Designing an antibody against CyaY

The exposed sheet of CyaY, an iron-sulfur cluster assembly protein from Azotobacter vinelandii, poses a mixed chemical problem. Nonpolar side chains lie among polar and charged ones, so a binder must cover greasy surface while finding partners for the polar groups it shields from water. The binder here is an antibody Fv, made of VH and VL. All structures and effects on binding below are computed, so they are plausible estimates and not measurements.

The target sequence: MSLTEARFHELIDDLQQNVEDVFEDSDLDVDLENSAGVLSVRFENGSQLILSRQEPLRQLWLAARSGGFHFDYDEAGGRWICDASGDSLGELLARVTLEQIGEELEFPEL

The starting design: VH: QVTLVESGGGVVQPGRSLRLSCAFSGFSLSTSGMGVGWIRQAPGKGLEWVAHIYWEDDKYYNPALKSRFTISRDNSKNTLYLQMNSLRAEDTAVYFCARIYYGSDFLFDYWGQGTTVTVSS VL: DIQMTQSPSFLSASVGDRVSITCKASQDIKRYVAWYQQKPGKAPKLLIYYASYLQSGVPDRFSGSGSGTDFTLTISSLQPEDFATYYCQQYYRYPWTFGQGTKLEIK

This is the structural model for those sequences.
Amino acid sequence: MSLTEARFHELIDDLQQNVEDVFEDSDLDVDLENSAGVLSVRFENGSQLILSRQEPLRQLWLAARSGGFHFDYDEAGGRWICDASGDSLGELLARVTLEQIGEELEFPEL
Amino acid sequence: QVTLVESGGGVVQPGRSLRLSCAFSGFSLSTSGMGVGWIRQAPGKGLEWVAHIYWEDDKYYNPALKSRFTISRDNSKNTLYLQMNSLRAEDTAVYFCARIYYGSDFLFDYWGQGTTVTVSS
Amino acid sequence: DIQMTQSPSFLSASVGDRVSITCKASQDIKRYVAWYQQKPGKAPKLLIYYASYLQSGVPDRFSGSGSGTDFTLTISSLQPEDFATYYCQQYYRYPWTFGQGTKLEIK
């Protein structure tokens, strides 16, 4: 069952808000920018994470220091799953944040 | 404007060493999501990935070359290097320097013109 | 290592033709394929990434498709400046590997 365009954007909007909330609720000095559907998280050390939407494929894309990651939405599990590794978005965001700034953060399932 | 310029190529005998340089401008390797790397092309042949380095100094090598080739950089000079040791005839190629950019899914989006290495008796 | 096999090795076509070049991976690489164009005496130029995404500045007559093991680069209306050699590349696993190339000549 494929995602409609409207539902895809709703799901991406929700995940981006959840990611913003995690960083806003943290003690970290982070510059958050959401523009044209792309969320940029810039850390104090100058590194960043970029979460963008790829509508034709119904995918979320994450650009991090360790590479580019591409996620499909798993309707049954209610999570975004990396097509290469099978990691959830929450798992991968926690990993790359730890790698880039040395901070342990918990992300919800999404 | 992004540019990359390779230098240091030449004619050398087998068993010798060469160090290639790539001076780049229009971006900094200190910027997150950036990388630079080396790709080579033997005469009349296709492309072969050699090595690349990311902004955090993580390095990746073609395993066939890793024992003899070392990638390094000097961020203060915006310069990438390739140290090639124990050169062989099959290392004869044009060596391209290319930028890796996260916006292009960490692929080589800008390339230099290349520098030619010829290993010949 | 993942082997990328291109076909045809040589293609001759006329301006205005629709042409397709294929690339076959030796194992499932999902959509982790890029396409490059290289003109004689010049460096390669990135055209397509992640099987179907057009690089900035590339004309929309270029398109990519496929997933798994079979990938296609299509030029919808061949122009004189499209005379070049085309390479696919996988970036699913290290080492990154390229196809052998397809030389496209304009009649």

Numbering is sequential along each chain and follows no antibody scheme. Binder residues are marked VH or VL, and all others belong to the target. Each mutant is made from, and compared with, the baseline, meaning the best design so far.

1. Does changing VH Phe106 to Tyr and VL Tyr50 to Leu damage the interface? No, predicted binding stays equally poor. The substitutions add a hydroxyl in CDR-H3 and remove an aromatic ring from CDR-L2. Neither the starting design nor the mutant can be placed reliably on CyaY, so there are no contacts to compare, and the start remains the baseline.

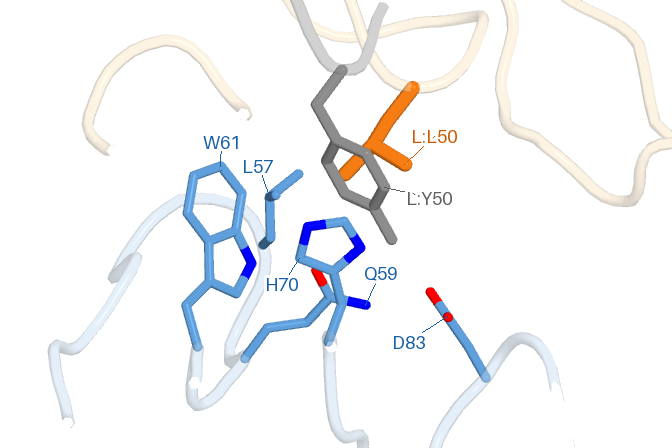
VL Tyr50 to Leu, with the old side chain in gray, the new one in orange, and target Leu57, Gln59, Trp61, His70 and Asp83 in blue. In every panel, a dashed line is a polar contact in that particular model; the discussion ignores those that don't recur across predictions.

2. Is the mutant with VH Glu56 to Gln and VH Asp105 to Arg predicted to strengthen or weaken binding? Neither; it is predicted to fare as poorly as the start. Neutralizing a charge in CDR-H2 and reversing one in CDR-H3 makes these loops more positive, but still yields no dependable binding arrangement. Both substitutions are dropped.

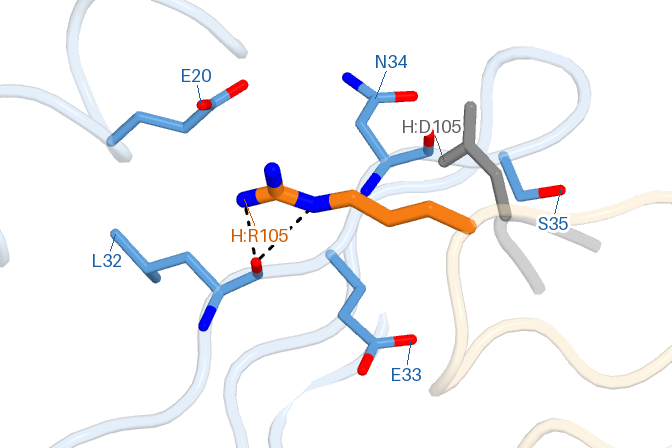
VH Asp105 to Arg, with the old binder overlaid on the new pose, near target Glu20, Leu32, Glu33, Asn34 and Ser35.

3. True or false: VH Tyr102 to Trp with VL Arg93 to Ser strengthens binding. True, predicted binding improves greatly, and this mutant becomes the baseline. The antibody now takes a definite position, with VH Trp102 of CDR-H3 against target Ile50 and Ala63. A broad indole plausibly suits that nonpolar patch. VL Ser93 in CDR-L3 makes no lasting contact, but removing a bulky cation may also help, so the credit belongs to the pair.

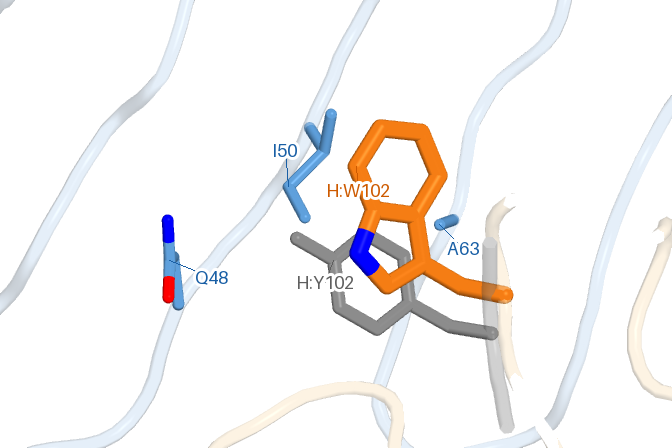
VH Tyr102 to Trp, with target Gln48, Ile50 and Ala63.

4. Do VH Ser32 to Thr, VH Met34 to Val and VH Trp102 to Tyr together harm the interface? Yes, binding likely suffers, and the baseline stands. In CDR-H1 of the baseline, VH Ser32 hydrogen-bonds to the backbone of target Gly46 and rests against Gln48, while VH Met34 has no regular partner. VH Trp102 covers Ile50 and Ala63. The mutant's placement is uncertain, so the loss cannot be traced to any one substitution.

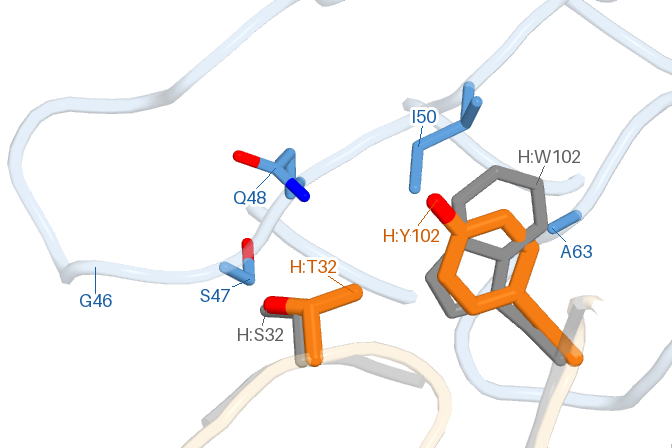
VH Ser32 to Thr and VH Trp102 to Tyr, with target Gly46, Ser47, Gln48, Ile50 and Ala63.

5. Are VH Asp105 to Glu, VL Arg31 to Ile and VL Tyr53 to Glu together expected to strengthen or weaken binding? They are predicted to weaken it greatly, and none is kept. Beforehand, VH Asp105 lies against target Trp61 and His70, hydrogen-bonding to the latter. VL Arg31 in CDR-L1 touches Leu57, and VL Tyr53 in CDR-L2 covers Gln54, Leu57 and Trp61. Afterward, no reliable arrangement remains. A carboxylate may be costly beside leucine and tryptophan, and a longer acid may misalign the histidine bond, but these effects are not separated.

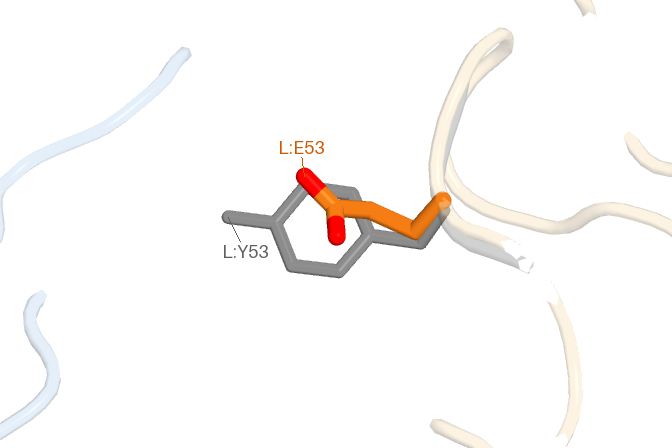
VL Tyr53 to Glu, with the old binder overlaid on the new pose and no target residue near enough to draw.

6. True or false: VH Trp102 to Tyr with VH Phe106 to Tyr strengthens binding. False; predicted binding is essentially unchanged, and the baseline stays. VH Tyr102 covers target Ile50 and Ala63 as tryptophan does, so the indole is not essential in this setting. VH Tyr106 keeps the phenylalanine's contacts with Ala63, Gly67 and Gly68 and adds a hydrogen bond to the Ala64 backbone, with no net gain for the pair.

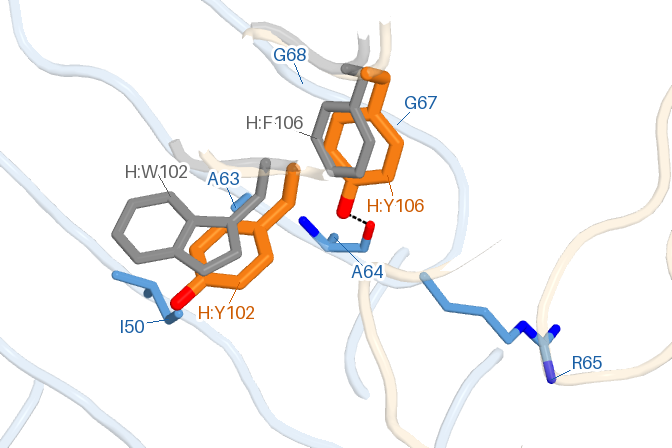
VH Phe106 to Tyr and VH Trp102 to Tyr, with target Ile50, Ala63, Ala64, Arg65, Gly67 and Gly68.

7. Does combining VH Gly33 to Ala, VH Met34 to Val, VH Tyr101 to Thr and VH Ser104 to Asn damage the interface? No, it likely benefits binding, and all four enter the baseline. None of these CDR-H1 and CDR-H3 positions consistently touches CyaY before or after. Elsewhere, VL Tyr92 gains contact with target Ala84. The benefit may come indirectly, through loop shape.

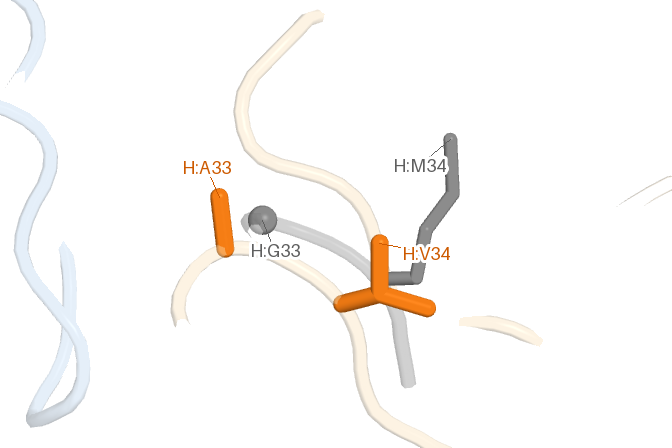
VH Gly33 to Ala and VH Met34 to Val, with no target residue near enough to draw.

8. Is VH Asp58 to Gln predicted to strengthen or weaken binding? It is predicted to weaken it greatly, so the aspartate stays. This CDR-H2 residue forms a salt bridge with target Arg65, and with glutamine there the antibody loses its well-defined position. Glutamine can hydrogen-bond but is longer and uncharged, which suggests that a short acid facing Arg65 is an important anchor.

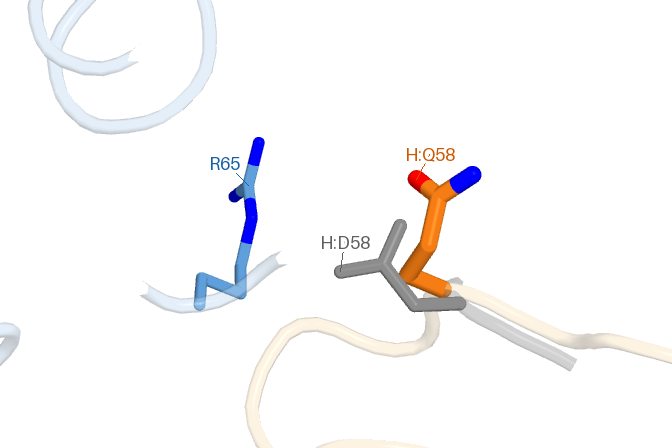
VH Asp58 to Gln, with target Arg65.

9. True or false: VH Gly103 to Gln strengthens binding. True, computed binding improves, and the glutamine is carried forward. Neither residue at this CDR-H3 position holds a contact with CyaY. Elsewhere, VH Ser32 now meets target Gln48 and VH Trp55 meets Ser47, while VL Tyr92 leaves Ala84. Replacing a flexible glycine may restrain the loop and shift how the antibody sits.

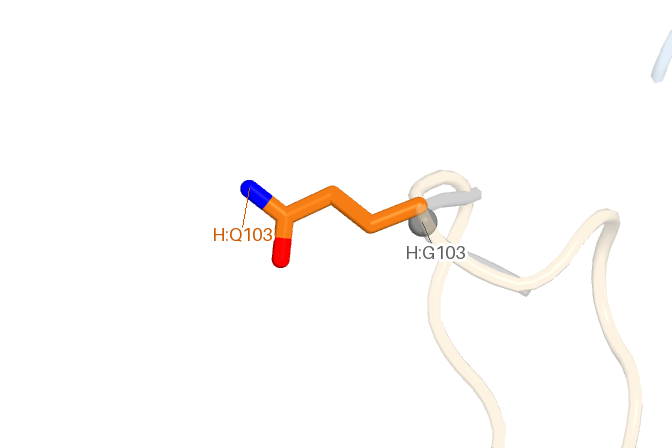
VH Gly103 to Gln, with no target residue within drawing range.

10. Do VH Gln103 to Met and VL Tyr94 to Thr hurt the interface? Yes, binding likely suffers slightly, and the baseline is retained. Neither the CDR-H3 position nor the CDR-L3 position engages the target steadily in either design. VH Ser32 loses its contact with target Gln48, but that is thin evidence for a cause.

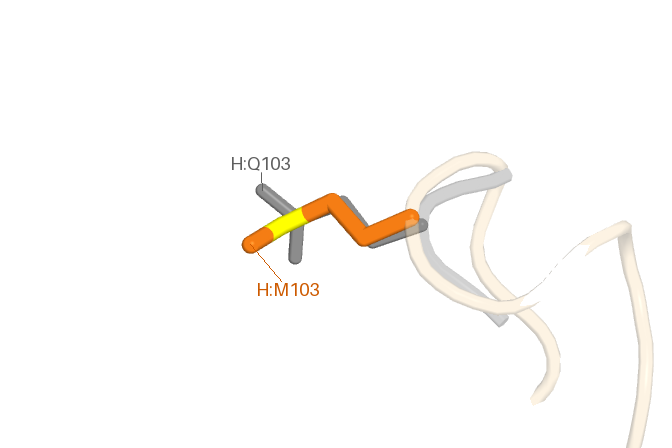
VH Gln103 to Met, with no target residue close enough to show.

11. Is the mutant with VH Thr31 to Asp, VH Tyr110 to Val and VL Tyr94 to Thr expected to bind more strongly or more weakly? Neither; predicted binding stays about the same, and it is not adopted. VH Asp31 in CDR-H1 hydrogen-bonds to target Gln48, whereas the threonine has no stable partner, but VH Ser32 loses contact with that same residue. These changes may offset each other. The other two positions, in CDR-H3 and CDR-L3, remain unengaged.

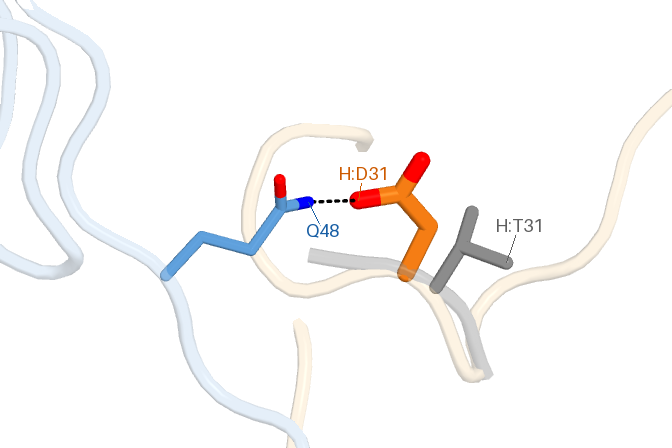
VH Thr31 to Asp, with target Gln48.

12. True or false: combining VH Ala33 to Val, VH Tyr54 to Phe, VH Trp55 to Tyr, VL Tyr53 to Phe and VL Tyr94 to Thr strengthens binding. True, predicted binding improves, and all five join the baseline. Unlike the alanine, VH Val33 grazes target Gln48, Ile50, Ala63 and Ala64. In CDR-H2, VH Phe54 gives up a faint contact with Arg65, and VH Tyr55 loses the tryptophan's contacts with Ser47, Ala64 and Arg65. VH Ser32 also leaves Gln48, and VL position 94 still has no partner. VL Phe53 covers Gln54, Leu57 and Trp61 as tyrosine does, suggesting that the hydroxyl is dispensable. With so much contact lost, the gain has no clear explanation.

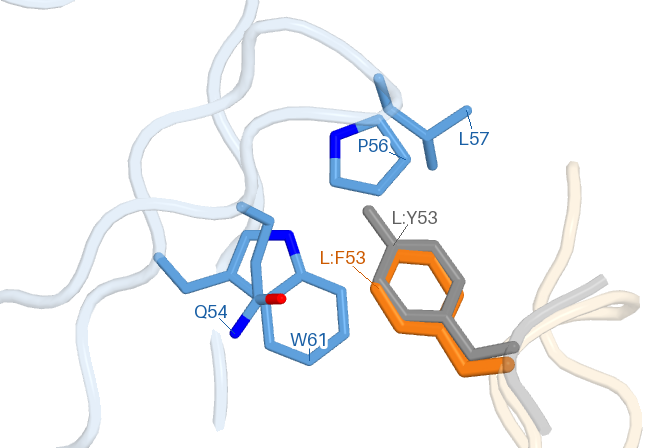
VL Tyr53 to Phe, with target Gln54, Pro56, Leu57 and Trp61.

13. Does VH Asp58 to Ala with VL Tyr32 to Ser damage the interface? Yes, binding likely suffers, and both are discarded. VH Ala58 still touches target Arg65 but cannot form the salt bridge. In CDR-L1, VL Ser32 loses the tyrosine's hydrogen bonds to His70 and Asp83 and its packing against those residues and Ala84, presumably because it is too short. VL Tyr50 also parts from Gln59. New backbone hydrogen bonds from VH Ser30 to Arg42 and from VH Val33 to Gln48, with closer packing there, apparently do not compensate.

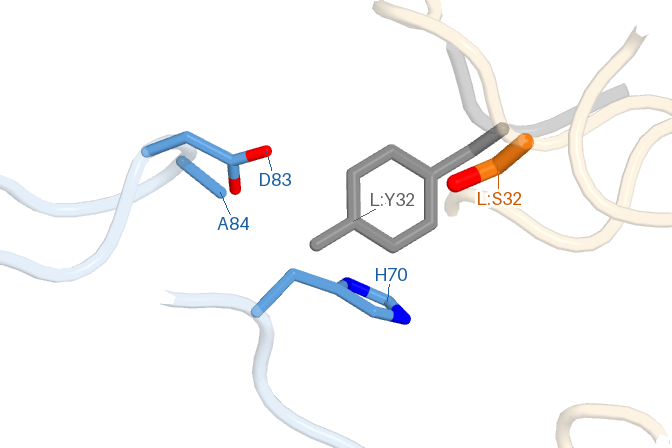
VL Tyr32 to Ser, with target His70, Asp83 and Ala84.

14. Are VH Phe54 to Tyr and VH Thr101 to Glu predicted to strengthen or weaken binding? They are predicted to weaken it slightly, so the baseline holds. VH Tyr54 regains a glancing contact with target Arg65, while VH Glu101, like the threonine, finds no steady partner. VH Val33 settles against Ala63, and VH Tyr55 hydrogen-bonds to the Asn45 backbone. These added contacts do not explain the small decline.

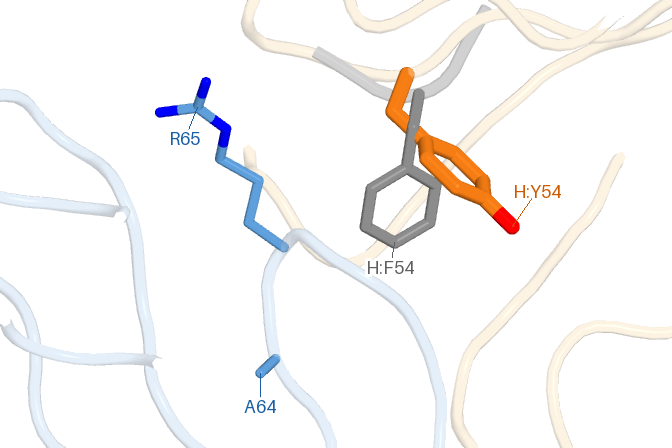
VH Phe54 to Tyr, with target Ala64 and Arg65.

The best design overall is mutant 12, which also carries the changes from mutants 3, 7 and 9, with VH position 33 now valine. Its interface is modelled with confidence, and it is predicted to bind far better than the start.

The final design: VH: QVTLVESGGGVVQPGRSLRLSCAFSGFSLSTSVVGVGWIRQAPGKGLEWVAHIFYEDDKYYNPALKSRFTISRDNSKNTLYLQMNSLRAEDTAVYFCARITWQNDFLFDYWGQGTTVTVSS VL: DIQMTQSPSFLSASVGDRVSITCKASQDIKRYVAWYQQKPGKAPKLLIYYASFLQSGVPDRFSGSGSGTDFTLTISSLQPEDFATYYCQQYYSTPWTFGQGTKLEIK

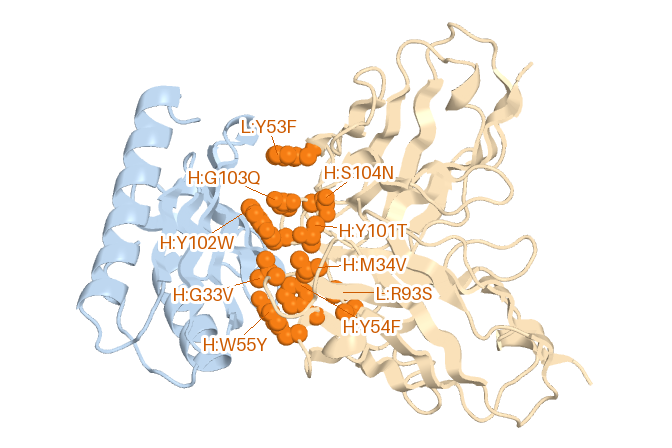
The whole final complex, with the target in pale blue, the binder in pale orange and side chains that differ from the start as orange spheres.

Against CyaY, the predictions favor aromatic cover for the sheet, held by well-placed polar anchors. VH position 102 suits tryptophan over target Ile50 and Ala63, and VH position 106 suits phenylalanine over Ala63, Gly67 and Gly68, although a pair of tyrosines does about as well. Around target Leu57 and Trp61, the favored design places Phe or Tyr at VL position 53, supported by VL Arg31, VL Tyr50 and framework VL Tyr49.

The favored anchors are short acids, VH Asp58 facing Arg65 and VH Asp105 facing His70, and tyrosines that both pack and hydrogen-bond, VL Tyr32 to His70 and Asp83 and VL Tyr50 to Gln59 and Asp83. The backbone of VH Thr31 adds a bond to Arg42, and glutamine is preferred to glycine at VH position 103 even without direct contact.

The predictions argue most clearly against removing the charge at VH position 58. Less directly, since these substitutions come in groups, they discourage shrinking VL Tyr32, lengthening VH Asp105 or placing an acid beside target Leu57 and Trp61.